# Editing a minibinder against a Bacteroidales sigma factor sensor

The target was the sensor of an ECF-type sigma factor from Bacteroidales.

Target sequence: MKKLFSIMILLTCFCTYMHAQKNKLSKEEFRARQEAFITENARLTPQEAKEFFPLYFELQDKKSKYNREAWQEIRKGKQPNVSEEEYNRIVEDVIQTRITIDQLDLEYVRKYKKFLSSKKIYDIQRAEMKFHRHLLRPEREKKSKK

Starting minibinder: SSNLTTDEVFSRLGDAIDEVKAEQTEESIERLQIAAKQVVEKFGDAEIVHQILQAQGVDYLVIARVMEVLEQ

Structure prediction before any mutation:
Amino acid sequence: MKKLFSIMILLTCFCTYMHAQKNKLSKEEFRARQEAFITENARLTPQEAKEFFPLYFELQDKKSKYNREAWQEIRKGKQPNVSEEEYNRIVEDVIQTRITIDQLDLEYVRKYKKFLSSKKIYDIQRAEMKFHRHLLRPEREKKSKK
Amino acid sequence: SSNLTTDEVFSRLGDAIDEVKAEQTEESIERLQIAAKQVVEKFGDAEIVHQILQAQGVDYLVIARVMEVLEQ
């Protein structure tokens, strides 16, 4: 009886572990697709890609944290009995978060300039915009170019 | 729904984005929320949806409504 409980507990822990690993692999797969697309479309050398993408994904993680904070602030304004002072704080904090994100973008551009030309950084920025369109319309994008 | 391919979930998201940008209604926002949920079911990460919506120029308040249902 006790051995059967132990086996069931281990199976439950294993299933939880496998679910967590699947979610990590899914995020990693998305980033791998983004990395491959930008590398090809901005014509990054292997060395350039090796130095760029760790910084690029570090920036994405920082921006993700600030964006989540902004969404939480907007949600607070949807609660009942929010004071005028709280509304004042919310409207300013959301805008300040967007400013902070733009400042992070500039800070990281300056980091990229240590090993990339400004032309290459421009090409990366255009490739990033193309990635999102390509992701949403892979069939339509191909037909449009022909 | 959980049988959709990667291309299918993103194509549906793209269609829903186009609808909201053409006309912002409760119906178009609801369809966007549904398409976004399918992406999260496939990838397990709501941040993917946020990056796409922001890059496509979706209205900030619409993004907030979509993200609210993804984080329930």

All structures and binding effects described here were computed, and none was measured.

## The binder's second and third helices

Introduced into the starting design, F43Y+H50G produced a predicted gain in binding. Binder Phe43, in helix 2, had only grazed the target, whereas tyrosine rested on target Ser26 and hydrogen-bonded to it and to Arg33. In helix 3, glycine gave up the packing of binder His50 against target Asn67 and Trp71, and binder Gln54 gained a hydrogen bond to Asn67. Either edit could have been responsible. This mutant became the template, the best design so far and the basis for further edits.

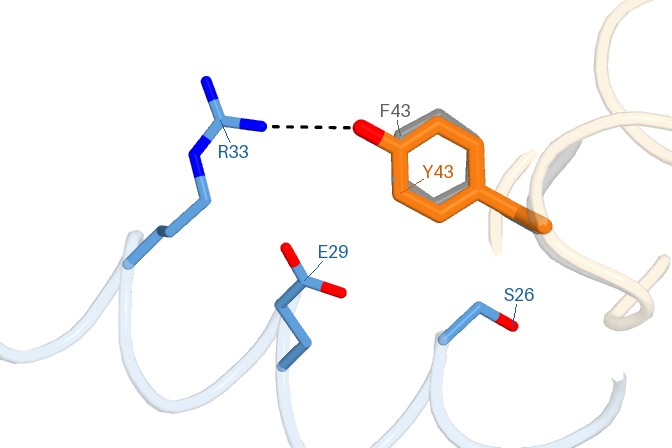
F43Y beside target Ser26, Glu29 and Arg33, with the old side chain in gray, the new one in orange and target residues in blue. These views use one predicted model apiece and draw its polar contacts as dashes; the text follows the consensus of the predictions, so the two can differ.

Applied to the template, D15L+E47K was predicted to be binding-neutral. Binder Asp15, in helix 1, had little contact to lose. Lysine at 47, in helix 3, broke a salt bridge to target Arg68, but binder Asp7 formed one with target Arg33, perhaps compensating. The template was unchanged.

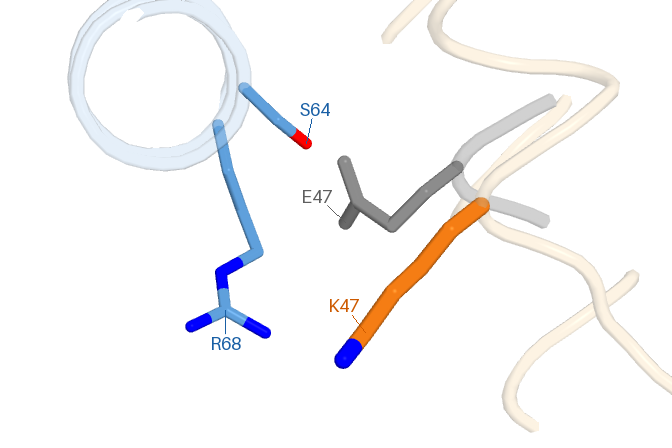
E47K with target Ser64 and Arg68.

## The face around target Trp71

I52W+Y60D+A64S was classed as strongly affinity-reducing in the prediction and was dropped. Binder Tyr60, in helix 4, had covered target Asn67, Ala70, Trp71, Ile74, Val94 and Arg98. Aspartate reached only Trp71 and Arg98, while serine at 64 added a hydrogen bond to the Trp71 backbone. Tryptophan at binder position 52 contacted target Phe30, His132 and Leu135 but lost isoleucine's contact with Leu136. Its bulk may have fitted poorly, though no edit was isolated.

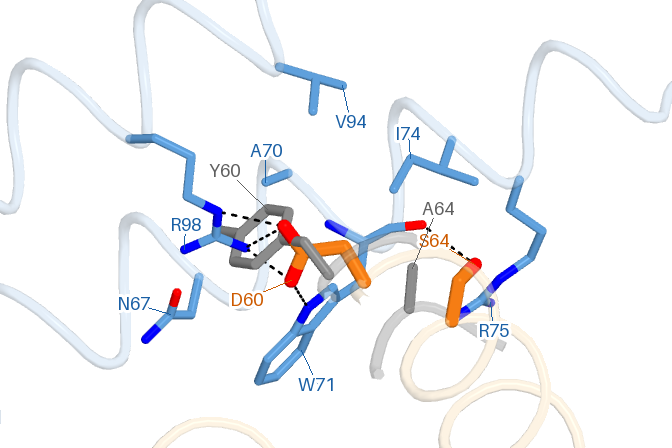
Y60D and A64S with target residues including Trp71, Ile74 and Arg98.

The F10I+Y60K+M67Y mutant was predicted to associate far less readily than the template and was discarded. Binder Phe10 had lain against target Leu135, and binder Met67 against target Trp71. Lysine at 60 could have been repelled by target Arg98, but the mutant had no reliable modelled placement, so its contacts could not explain the loss.

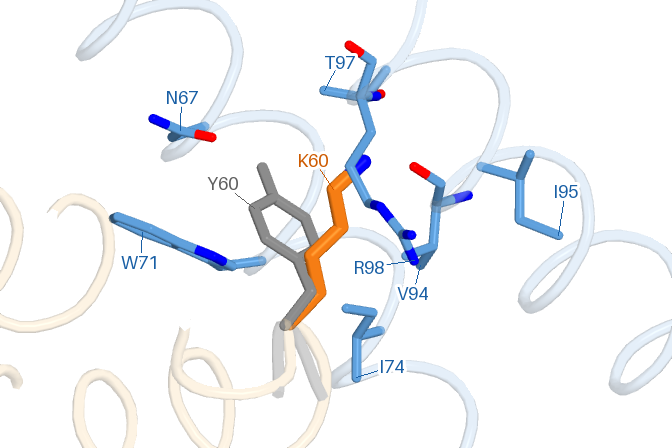
Y60K, laid onto the template's pose, with target residues including Trp71, Val94 and Arg98.

## Polar contacts and their neighbors

With D15E+Y43R+L61M, predicted affinity was conserved, and the template stayed. Arginine at binder position 43 kept the backbone hydrogen bond to target Ser26 and exchanged the bond to Arg33 for a salt bridge with Glu29, apparently an even trade. Binder Met61 met target Ile74 as leucine had, and binder Glu15 remained peripheral.

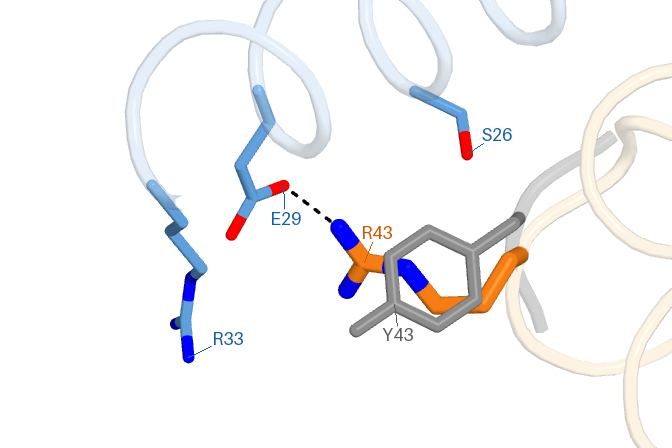
Y43R with target Ser26, Glu29 and Arg33.

Engineered into the template, E47R+Q54K greatly loosened predicted binding and was rejected. Arginine at binder position 47 lost the salt bridge to target Arg68 and lay near the similarly charged target Lys27. Binder Lys54 lost glutamine's hydrogen bond to target Asn67. Repulsion was a plausible cause, although the earlier lysine at 47 had been tolerated, so charge alone did not account for it.

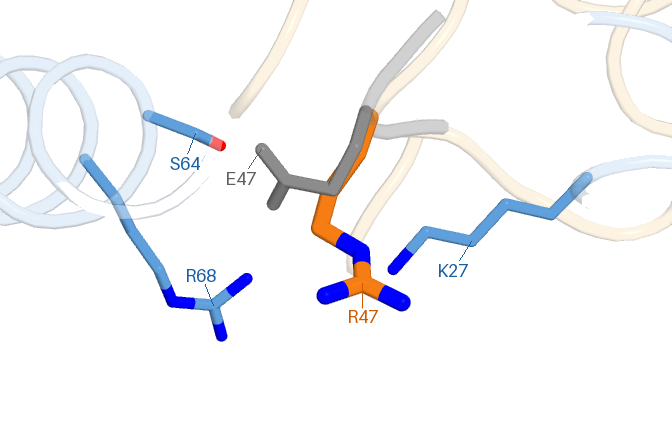
E47R with target Lys27, Ser64 and Arg68.

F10L+Y43F+Y60E produced no net change in predicted binding and was not retained. Binder Leu10 still met target Leu135, and binder Phe43 lost the bond to target Arg33 but leaned on Phe30. Glutamate at 60 replaced tyrosine's broad packing with a salt bridge to target Arg98. That ring thus appeared dispensable, which argued against lost packing as the sole problem in the Y60D mutant.

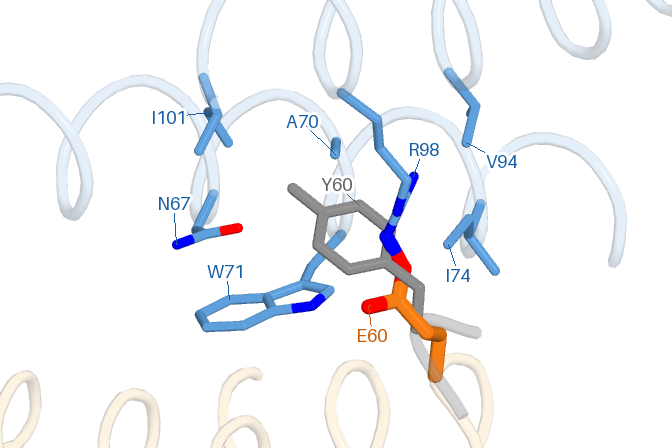
Y60E with target residues including Trp71, Ile74 and Arg98.

Applied to the template, Q51N+A55S was neutral for modelled binding. In helix 3, binder Asn51 made a hydrogen bond to target Ser64 that glutamine had lacked, and binder Ser55 sat against target His132 as alanine had. An exposed hydrogen bond competes with water, which may explain the lack of benefit. Neither edit was kept.

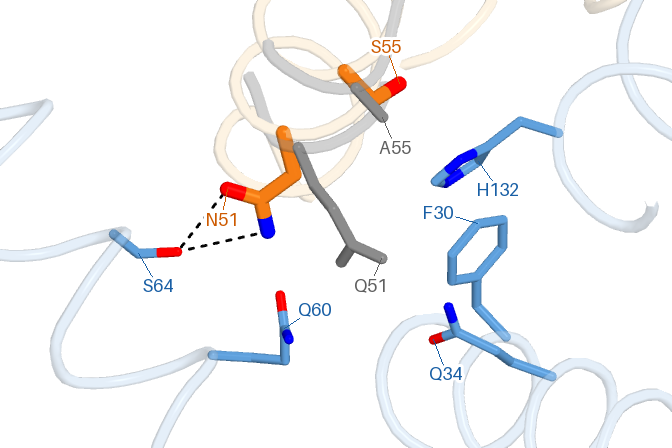
Q51N and A55S with target residues including Gln60, Ser64 and His132.

D15A+Y60L was classed as affinity-neutral in the prediction, leaving the template in place. Leucine at binder position 60 retained the nonpolar contacts with target Ile74 and Val94 but lost tyrosine's hydrogen bond to Asn67. The site evidently accommodated a hydrophobic side chain as well as an acid. Binder Ala15 only brushed target Arg137.

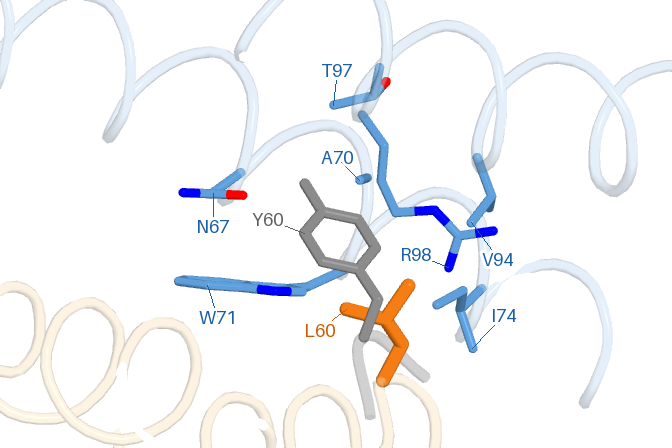
Y60L with target residues including Asn67, Ile74 and Val94.

## Helix 1 and the target's C-terminal segment

The S11I+S28T+Y43F mutant was expected to associate about as readily as the template and was set aside. Binder Ser11 had skimmed target Leu136, whereas isoleucine lay on Pro138 and made a backbone hydrogen bond to Arg137. Position 28 made no lasting contact either way. Binder Phe43 again lacked the bond to target Arg33, suggesting that the tyrosine hydroxyl was not essential.

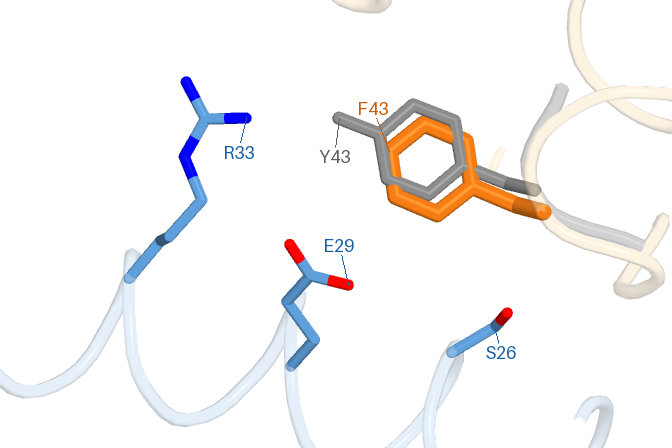
Y43F with target Ser26, Glu29 and Arg33.

With F10Y+S11K+D18Q, predicted affinity was compromised, and the edits were dropped. Binder Tyr10 extended the ring's contact from target Leu135 to Leu136, and binder Lys11 lay on target Pro138. Glutamine at 18 lost aspartate's salt bridges to target Arg137 and Arg140. Removing an acid while adding a base probably suited this basic stretch poorly, although the Arg137 bridge had also lapsed in neutral mutants.

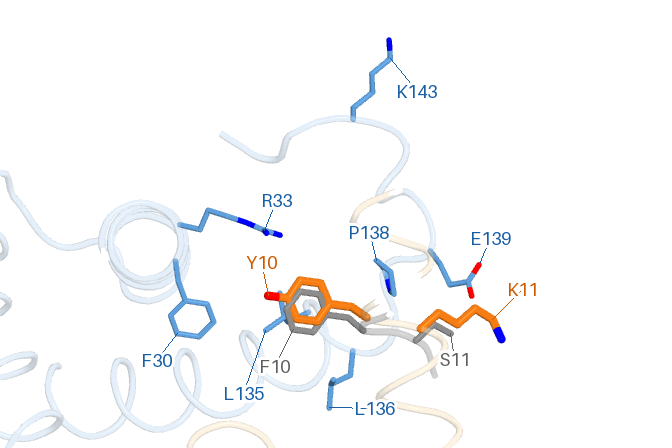
F10Y and S11K with target residues including Leu135, Leu136 and Pro138.

## Along the target helix from Ser64 to Lys78

Engineered into the template, E47K+A64G loosened predicted binding and was not kept. Binder Lys47 again lost the bridge to target Arg68. Glycine at 64 removed the methyl group that had nestled against target Trp71 and Ile74, and glycine also tends to destabilize helices. Since E47K had appeared in a neutral mutant, A64G was the likelier cause.

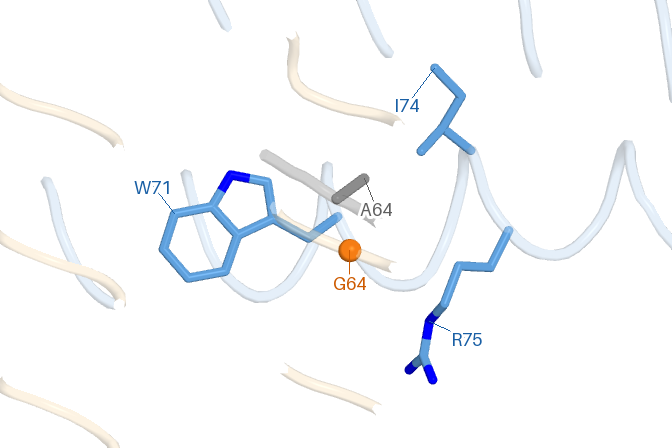
A64G with target Trp71, Ile74 and Arg75.

Introduced into the template, Q54K+Q56D+Y60E produced a gain in predicted binding. Binder Lys54 both hydrogen-bonded to and lay along target Asn67. Binder Asp56 preserved glutamine's contact with target Leu136 and added a salt bridge to Arg137, while binder Glu60 paired with target Arg98. Y60E had previously appeared in a neutral mutant and Q54K in a much weaker one, making Q56D an attractive but unproven explanation. This mutant became the template.

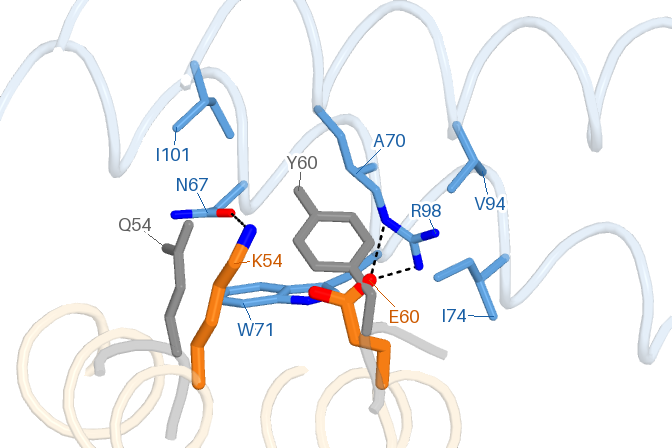
Y60E and Q54K with target residues including Asn67, Trp71 and Arg98.

Applied to this template, S2P+Q38E+E47D favored binding in the prediction, and all three edits were carried forward. Binder positions 2 and 38 had no lasting target contact before or after. The shorter acid at 47 kept the salt bridge to target Arg68 and now also packed against it, while binder Asp45 settled against target Lys27. A closer fit may have helped, though indirect effects of the other edits remained possible.

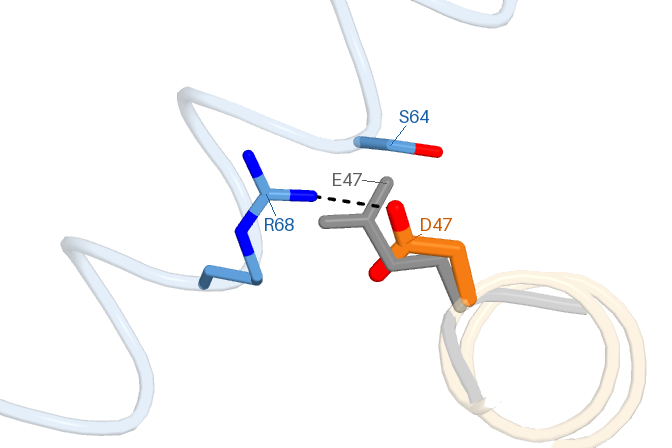
E47D with target Ser64 and Arg68.

## Packing near target Leu136 and Trp71

G14W+L61M was classed as strongly affinity-reducing in the prediction and was discarded. Binder Gly14, in helix 1, had just skirted target Leu136 and Arg137. Tryptophan engaged both, but the binder shifted, pulling its Phe10 off target Phe30 and Leu135 and its Leu13 off target Leu136. Binder Met61 lost leucine's contact with target Lys78. As L61M had been tolerated earlier, the large ring probably acted as a wedge.

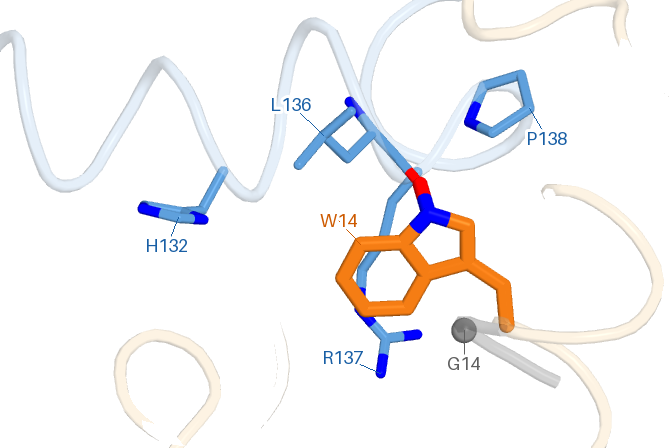
G14W with target His132, Leu136, Arg137 and Pro138.

The D47E+Q51S+E71Y mutant was predicted to associate much less readily than the template and was rejected. Binder Glu47 traded the bridge to target Arg68 for a hydrogen bond to Asn67, and binder Ser51 lost glutamine's bond to target Ser64. Tyrosine at binder position 71, in helix 4, gave up a salt bridge with target Arg75 to rest on Arg68 and Trp71. The binder moved, and the new packing apparently could not replace the polar pairings.

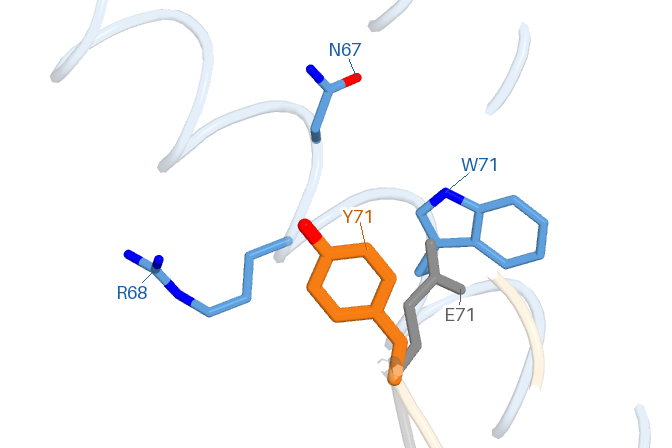
E71Y with target Asn67, Arg68 and Trp71, the template laid onto the mutant's pose.

With Y43G+Q51I+A64M, predicted affinity was severely compromised, and the template stood. Binder Gly43 lost most contact with target Ser26 and the bond to Arg33, while binder Ile51 exchanged the bond to target Ser64 for packing on Gln60. Methionine at binder position 64 reached target Lys78 but left Trp71. The binder shifted again, possibly through crowding at 64, though any of the edits could have contributed.

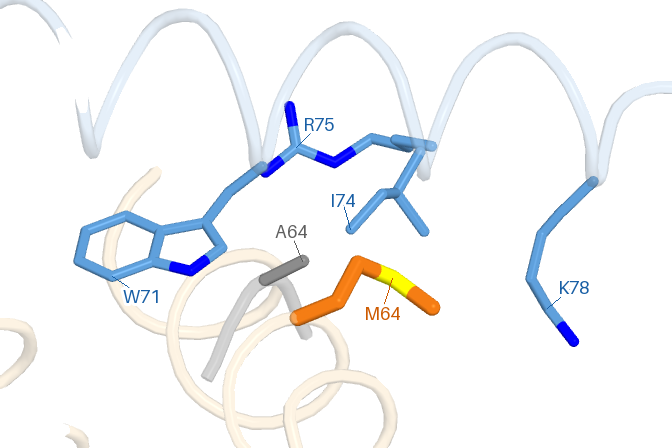
A64M with target Trp71, Ile74, Arg75 and Lys78.

## What this target wants from a binder

The best design carried S2P+Q38E+F43Y+E47D+H50G+Q54K+Q56D+Y60E. It was predicted to bind far better than the starting design, with a confidently modelled interface.

Final sequence: SPNLTTDEVFSRLGDAIDEVKAEQTEESIERLQIAAKEVVEKYGDADIVGQILKADGVDELVIARVMEVLEQ

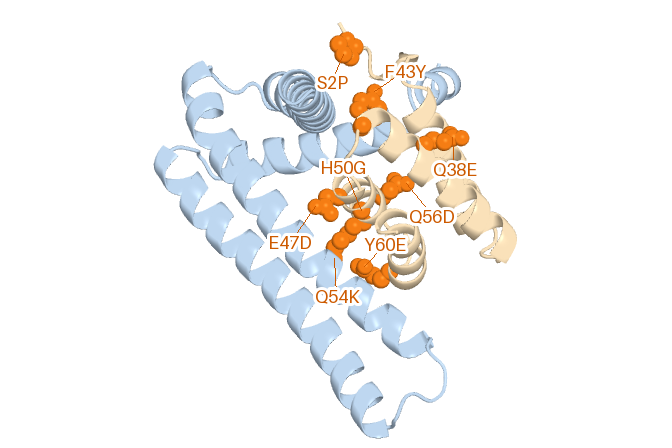
The final complex, with the target in pale blue, the binder in pale orange and side chains that differ from the start as orange spheres.

The predictions favored nonpolar packing at two sites. Binder Phe10, Leu13, Ile17, Ile48 and Ile52 covered target Phe30, Leu135 and Leu136, while binder Leu61, Ile63, Ala64 and Met67 covered target Trp71 and Ile74. Small residues seemed to suit the close approaches: glycine at 14 and alanine at 64, where every replacement came in a mutant predicted to bind more weakly.

Around these sites, the predictions favored acids facing the target's basic residues: binder Asp7 with Arg33, Asp18 and Asp56 with Arg137, Asp45 with Lys27, Asp47 with Arg68, and Glu71 with Arg75. Binder Gln51 and Lys54 supplied hydrogen bonds to target Ser64 and Asn67. Position 43 accepted tyrosine, phenylalanine or arginine. Position 60 accepted tyrosine, leucine or glutamate, the last hydrogen-bonding to target Trp71 in the final model.

Because edits came in groups, the cautions are inferences. The predictions argued against bulk at binder positions 14, 52 and 64, glycine at 43 or 64, arginine at 47, lysine or aspartate at 60, and removing the acids at 18 and 71. Above all, they disfavored new local contacts that came at the price of displacing the binder from its existing packing.